# Fitting a nanobody to a bacterial phosphocarrier protein

A histidine is the landmark of this site on the bacterial phosphocarrier protein. It sits in a loop just ahead of a helix bearing arginine and lysine, while a neighbouring helix offers a nonpolar patch of isoleucine and methionine.

Target sequence: MIQKSVLIINKLGLHARAAAKLVSTASAFSSQLKIGKDGRMVDCKSIMSVMMLAASKGTELILTAEGSDEEAAVDAITDLIDRRFDEEE

Starting nanobody (VHH): QVQLQESGGGLVQPGGSLRLSCAASGFTIRDNLMSWVRQAPGEGREWVSSILISDDLEFYAKSVKGRFTIARDNVKNTLYLLMDSLKSDDTAVYYCAKVDLSSSFGFDSWGQGTQVTVSS

Structure prediction before any mutation:
Amino acid sequence: MIQKSVLIINKLGLHARAAAKLVSTASAFSSQLKIGKDGRMVDCKSIMSVMMLAASKGTELILTAEGSDEEAAVDAITDLIDRRFDEEE
Amino acid sequence: QVQLQESGGGLVQPGGSLRLSCAASGFTIRDNLMSWVRQAPGEGREWVSSILISDDLEFYAKSVKGRFTIARDNVKNTLYLLMDSLKSDDTAVYYCAKVDLSSSFGFDSWGQGTQVTVSS
């Protein structure tokens, strides 16, 4: 099991397009993946749940992963977030 | 003004198929996350499927994956849900919904729904 803090750094935050990319990336892995804050953790493989976080730029989230590919999953999700979901800003 | 109009629902036997349509006006489906959401009697709304047309990404709830296919026609500005291997648990009102790609809030527009009933 891995628990890691991630920071939302793209201008629009976890808006619908970014949330969709997060879910797509997470769905490539078999591990149980959850993300959230303030004790509210949601399934990274559920687009409805991820959008409802409504995380803005500057929000710190906790990412948890449990499974055989948990390290690869955390690395992929962290990389996507750190690339600002491939948004220009 | 934004409008979503669902059609194609009906009564079907278990194992049957249906094709739902959602005609959109007042916006371009390509610029939105388009979704199907269903509500069974006495239950809350359950997300079924979404498509991010601009990036060609499709998403499915576990309960429908492998049986349902989300599709679209950008020229007709129309979203589809192709439902195969229908079960009684799929009985619900099916709604088309959308959210602007830049929005971080829930669905901003909904259709009025089309009834799907799976009964022998």
């Amino acid at each position: 099991m891995i628990q890691k803090s991630v920071l939302i750094i793209n201008k629009l935050g976890l808006h619908a397009r970014a949330a969709a990319k997060l879910v797509s990336t997470a769905s490539a892995f078999s591990s149980q993946l959850k993300i959230g804050k303030d004790g509210r953790m949601v399934d990274c493989k559920s687009i409805m749940s991820v959008m409802m976080l409504a995380a803005s730029k500057g929000t710190e989230l906790i990412l948890t992963a449990e499974g055989s590919d948990e390290e690869a999953a955390v690395d992929a999700i962290t990389d996507l977030i750190d690339r600002r979901f491939d948004e220009e800003e | 003004q934004v409008q979503l109009q669902e059609s194609g629902g009906g009564l079907v036997q278990p194992g049957g198929s249906l094709r739902l349509s959602c005609a959109a006006s007042g916006f371009t489906i390509r610029d939105n996350l388009m979704s199907w959401v269903r509500q069974a009697p006495g239950e809350g709304r359950e997300w079924v499927s979404s498509i991010l047309i601009s990036d060609d990404l499709e998403f499915y709830a576990k309960s429908v994956k492998g049986r349902f296919t989300i599709a679209r026609d950008n020229v007709k500005n129309t979203l589809y849900l192709l439902m195969d291997s229908l079960k009684s648990d799929d009985t619900a009102v099916y709604y088309c919904a959308k959210v602007d790609l830049s929005s971080s809030f829930g669905f901003d527009s909904w259709g009025q729904g089309t009834q799907v009933t799976v009964s022998s």

Every structure and binding outcome here comes from computational prediction, not measurement. Residues are numbered sequentially along each chain, without an antibody numbering scheme. Each candidate is built from, and compared with, the best design so far, called the reference.

## The nonpolar patch and the helix beside it

The first candidate is L33F+D55L. The binder's Leu33, in CDR1, rests against target Ile47 and Met51, and its Asp55, in CDR2, forms salt bridges with target Arg17 and Lys21. The candidate is predicted to bind far worse, and no reliable pose emerges. A ring may crowd the patch, and leucine cannot pair with positive charges, but the two effects cannot be separated.

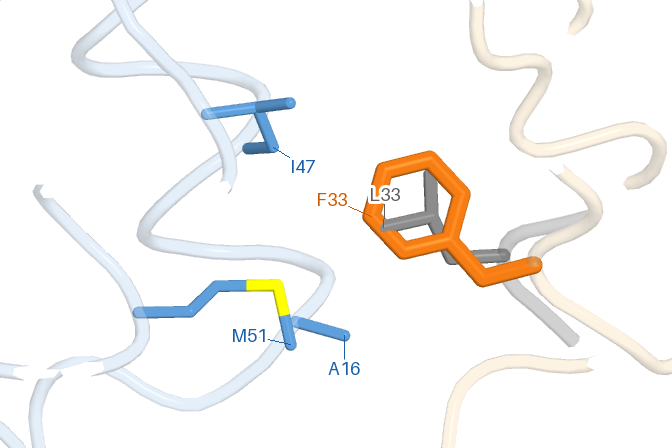
L33F beside target Ala16, Ile47 and Met51, with the old side chain gray, the new one orange and target residues blue. Throughout, dashed lines are the polar contacts of just the one model drawn; some don't hold up in repeat predictions, and the text doesn't count them.

F107Y adds a hydroxyl to a CDR3 ring that lies against target Met48. Predicted binding is far worse, and the complex cannot be modelled with confidence. Possibly the hydroxyl lands where it has neither room nor a hydrogen-bond partner.

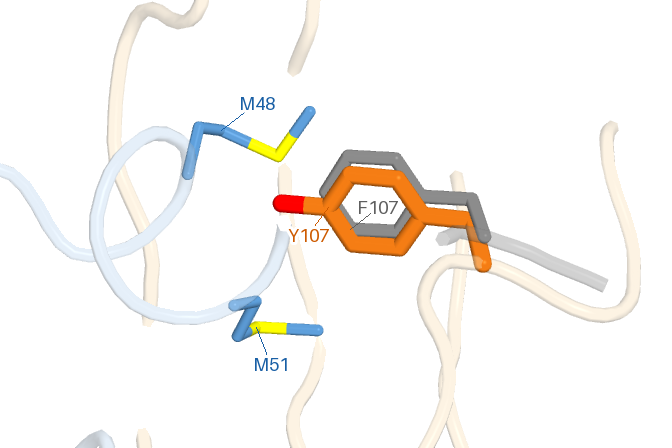
F107Y with target Met48 and Met51.

L52I alters a CDR2 leucine that only grazes target Arg17 and Ala20. This candidate is predicted to bind about as well, so the reference stays. Ile52 settles against Ala20, but binder Leu33 loses target Met51 and binder Leu57 loses target Ser24. The gain and losses may cancel.

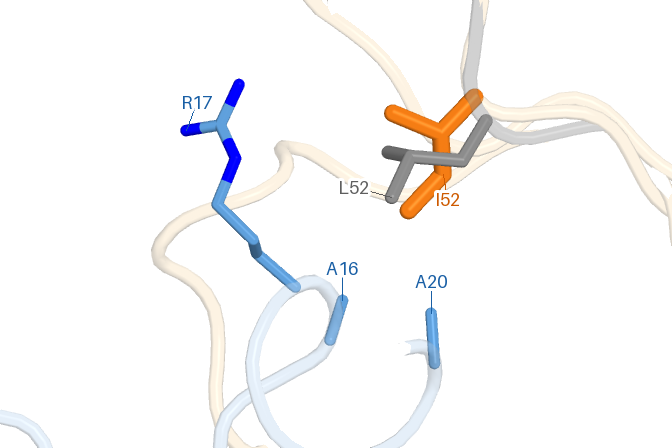
L52I with target Ala16, Arg17 and Ala20.

## Around the histidine loop

S102Y replaces a CDR3 serine that scarcely reaches target Leu12 and His15. The design is predicted to bind better and becomes the reference. Tyr102 lies against Leu12, and binder Leu52, Leu101 and Phe105 gain contacts with target Arg17, Ala16 and Leu14, respectively. The broader packing probably outweighs the loss of backbone hydrogen bonds from binder Leu101 and Ser103 to target Arg17 and Ala16.

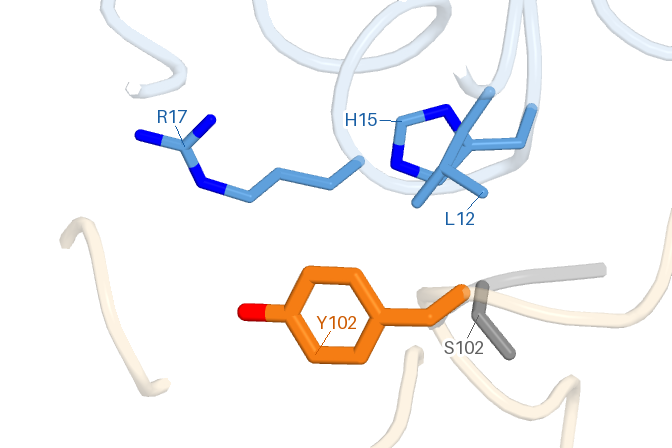
S102Y with target Leu12, His15 and Arg17.

L52F enlarges the CDR2 leucine, which now sits against target Arg17 and Ala20. The prediction is for far worse binding, with no dependable pose. Since isoleucine is tolerated here, the likely problem is the bulk of a ring so close to the helix.

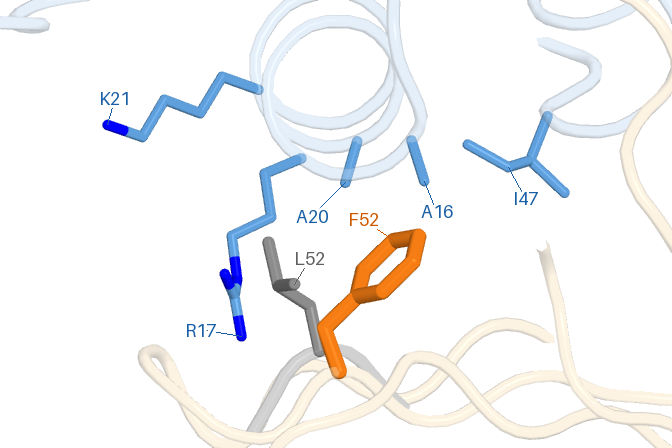
L52F with target Ala16, Arg17, Ala20, Lys21 and Ile47.

V99I+F105Q changes CDR3, where Val99 touches target Ala16 and Met51, and Phe105 touches target Leu14, His15 and Ala54. The pair is predicted to bind better, and both replacements are carried forward. Ile99 keeps only Met51, and Gln105 makes no lasting contact. However, the backbone bonds from binder Leu101 and Ser103 return, and Tyr102 reaches target His15, although Leu101 leaves target Ala16. CDR3 may be seating its backbone more favourably, but neither replacement can take the credit alone.

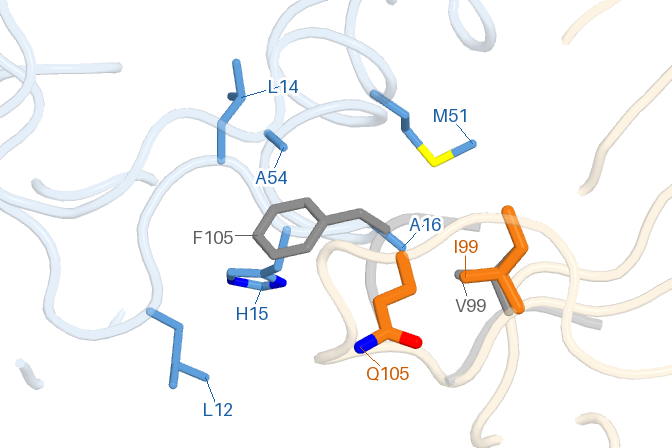
V99I+F105Q with target Leu12, Leu14, His15, Ala16, Met51 and Ala54.

S103T adds a methyl group to the CDR3 serine whose backbone bonds to that of target Ala16. Predicted binding is essentially unchanged, and serine stays. Thr103 has no stable contact, binder Leu101 trades its backbone bond to target Arg17 for contact with Ala16, and binder Tyr102 leaves target His15. The contacts do not explain why these losses cost so little.

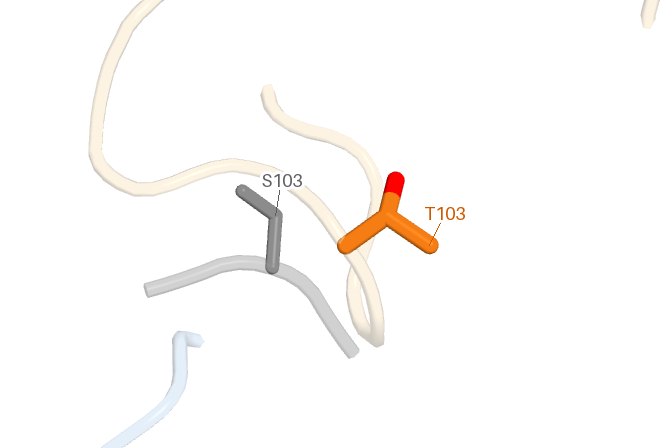
S103T, with no target residue near enough to be drawn.

## The helix face and the loop's edge

D55G+F59W alters CDR2, where Asp55 pairs with target Arg17 and Lys21, and Phe59 covers target Ala20, Val23, Ser24 and Ile47. This candidate is predicted to bind far worse and has no trustworthy pose. Glycine removes the charge and may loosen the loop, while tryptophan may be too large for its space. Either or both could be responsible.

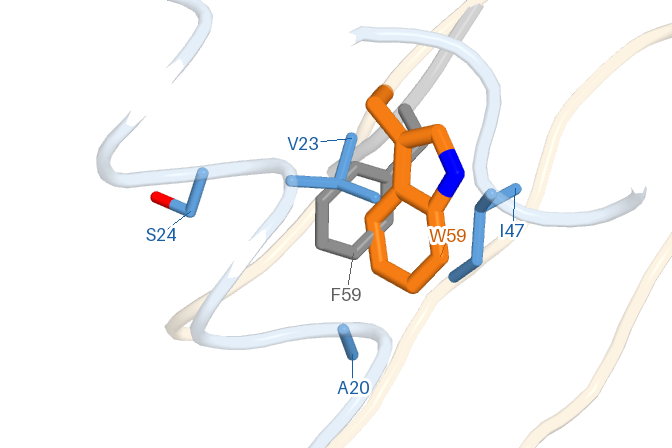
F59W, laid onto the earlier design's pose, with target Ala20, Val23, Ser24 and Ile47.

Y102D puts an acid in place of the CDR3 ring lying against target Leu12 and His15. The prediction hardly moves, so tyrosine is retained. Asp102 still touches Leu12, and binder Ser54 gains a hydrogen bond to target Arg17. Reaching Leu12 may matter more than being aromatic.

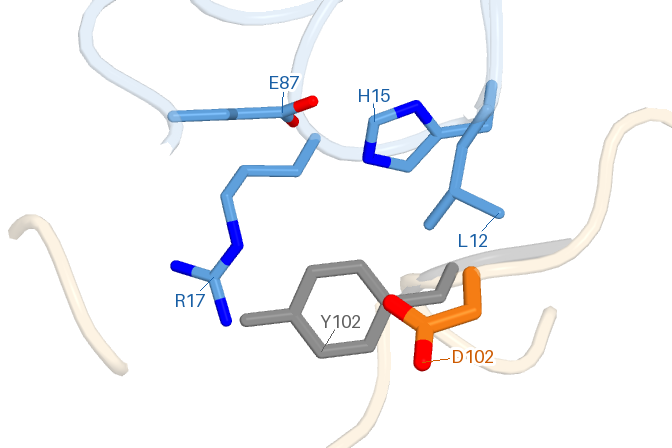
Y102D with target Leu12, His15, Arg17 and Glu87.

L57I shifts the branch point of a CDR2 side chain that meets target Ser24. Binding is predicted to be similar, and the reference stands. Ile57 keeps that contact, which may explain the tolerance, though binder Leu33 loses target Ile47 and binder Leu101 loses its hydrogen bond to target His15.

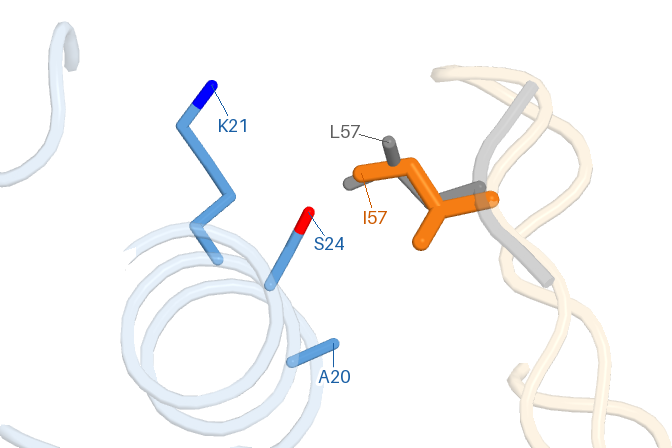
L57I with target Ala20, Lys21 and Ser24.

L101I makes the same swap in CDR3, where Leu101 leans on target Arg17 and bonds through its backbone to both His15 and Arg17. Predicted to bind better, this candidate becomes the reference. Ile101 keeps both interactions with Arg17 but lacks the bond to His15. The contacts do not account for the gain, though branching nearer the backbone might steady the loop.

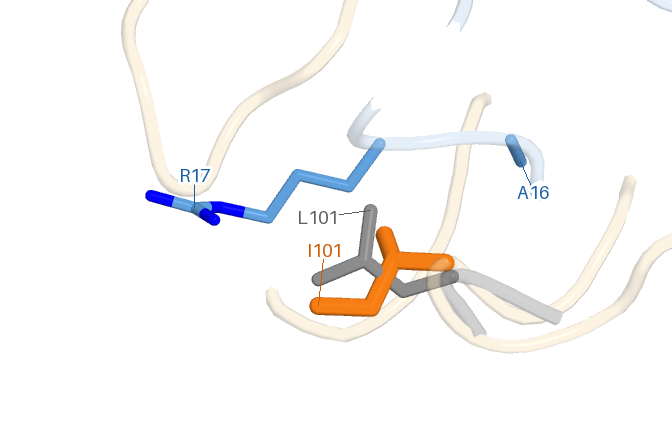
L101I with target Ala16 and Arg17.

## Across the site, from Leu12 to the target's helices

Y102D+Q105K introduces opposite charges into CDR3, where Tyr102 contacts target Leu12 and His15, and Gln105 only brushes target Met51. Predicted binding stays level, and neither replacement is kept. Asp102 holds Leu12 and Lys105 remains at the fringe of Met51, while binder Leu57 gains target Ala20 and binder Leu33 loses target Ile47. Both charges can probably stay exposed to water.

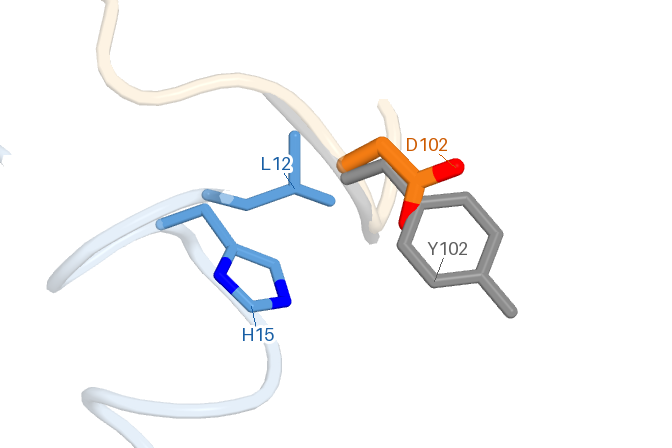
Y102D with target Leu12 and His15.

I99S puts a small polar residue where the CDR3 isoleucine presses on target Met51. The result is predicted to bind far worse. Ser99 makes only glancing contact with target Ala16 and Met51, although binder Leu33 regains Met51. Serine probably leaves a gap in nonpolar packing that valine or isoleucine can fill.

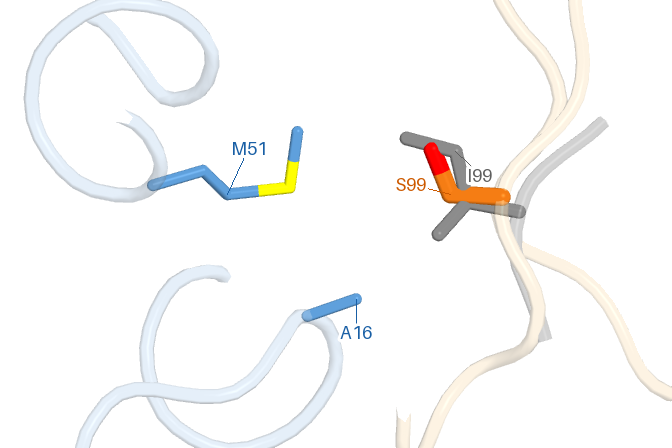
I99S with target Ala16 and Met51.

Q105S shortens the CDR3 glutamine that skims target Met51. It makes no appreciable difference to predicted binding, and glutamine remains. Ser105 is just as peripheral, suggesting that polar side chains here contribute little directly.

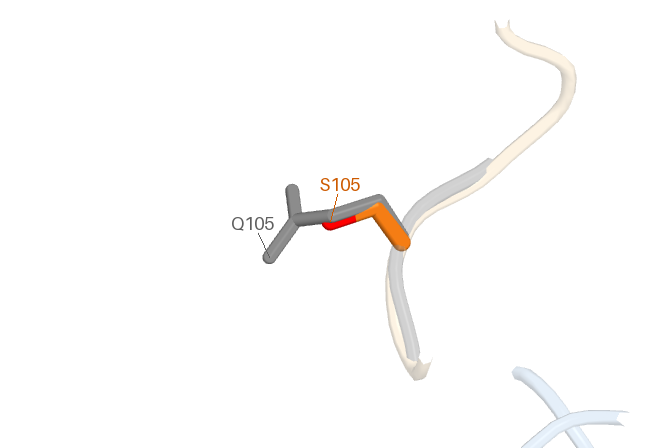
Q105S, with no target residue close enough to be shown.

F59E exchanges the CDR2 ring on target Ala20, Val23 and Ile47 for a carboxylate. The candidate is predicted to bind worse. Glu59 touches target Val23, Ser24 and Ile47 and hydrogen-bonds to Ser24 and Ser27, but loses Ala20. Binder Trp47 and Ile99 gain target Ser46 and Ala16, respectively, and binder Leu33 shifts from target Ile47 to Met51. The new bonds apparently do not repay the cost of placing a charge on a largely nonpolar surface.

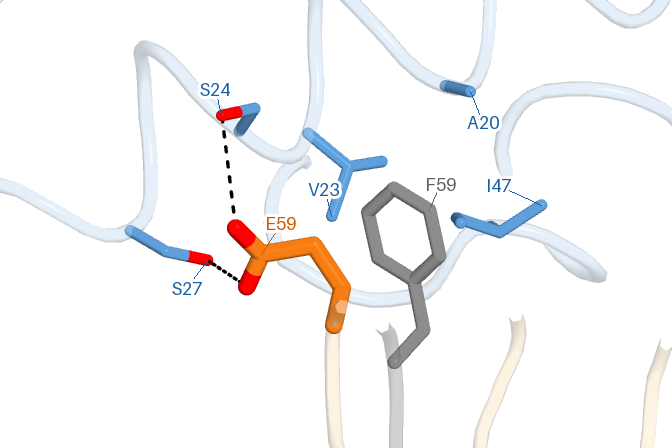
F59E with target Ala20, Val23, Ser24, Ser27 and Ile47.

Y102H substitutes a smaller ring for the CDR3 tyrosine on target Leu12 and His15. It is predicted to bind about equally well and is not adopted. His102 loses His15 but keeps Leu12, as aspartate does, again suggesting that Leu12 is the useful contact.

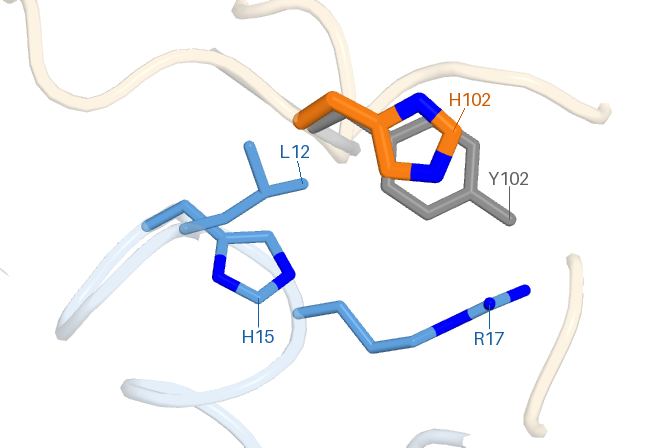
Y102H with target Leu12, His15 and Arg17.

## The whole interface

The best design overall carries V99I+L101I+S102Y+F105Q, all in CDR3. It is predicted to bind far better than the starting nanobody, and its interface is modelled with confidence.

Final sequence: QVQLQESGGGLVQPGGSLRLSCAASGFTIRDNLMSWVRQAPGEGREWVSSILISDDLEFYAKSVKGRFTIARDNVKNTLYLLMDSLKSDDTAVYYCAKIDIYSSQGFDSWGQGTQVTVSS

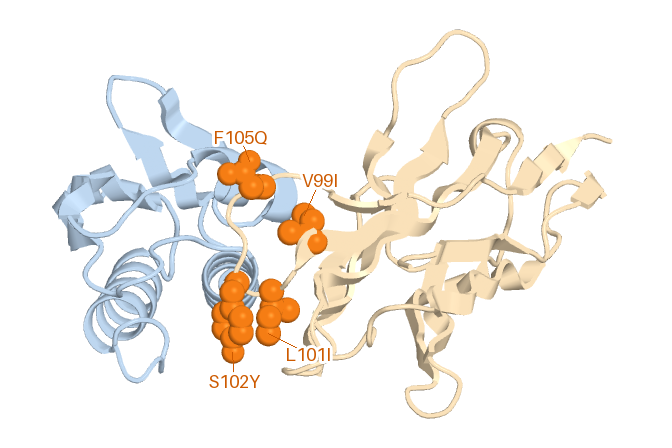
The final complex, with the target pale blue, the binder pale orange and side chains that differ from the start as orange spheres.

The predictions favour a close-fitting nonpolar cover for target Ile47, Met48 and Met51, supplied by binder Leu33, Trp47, Ile99 and Phe107. Along the target helix from Ala16 to Ser24, they favour a medium aliphatic side chain at binder positions 52 and 57 and phenylalanine at 59. Binder Asp55 pairs with target Arg17 and seems worth keeping, although it is never replaced alone.

At the histidine loop, the favoured CDR3 has isoleucine at 101, a side chain at 102 that reaches target Leu12, and backbone hydrogen bonds to target Ala16 and Arg17. Binder position 105 accepts glutamine, lysine or serine.

The predictions argue against a ring at binder position 52, a hydroxyl on the ring at 107, a small polar residue at 99 and an acid at 59. They also disfavour enlarging binder residue 33 or 59 while removing Asp55.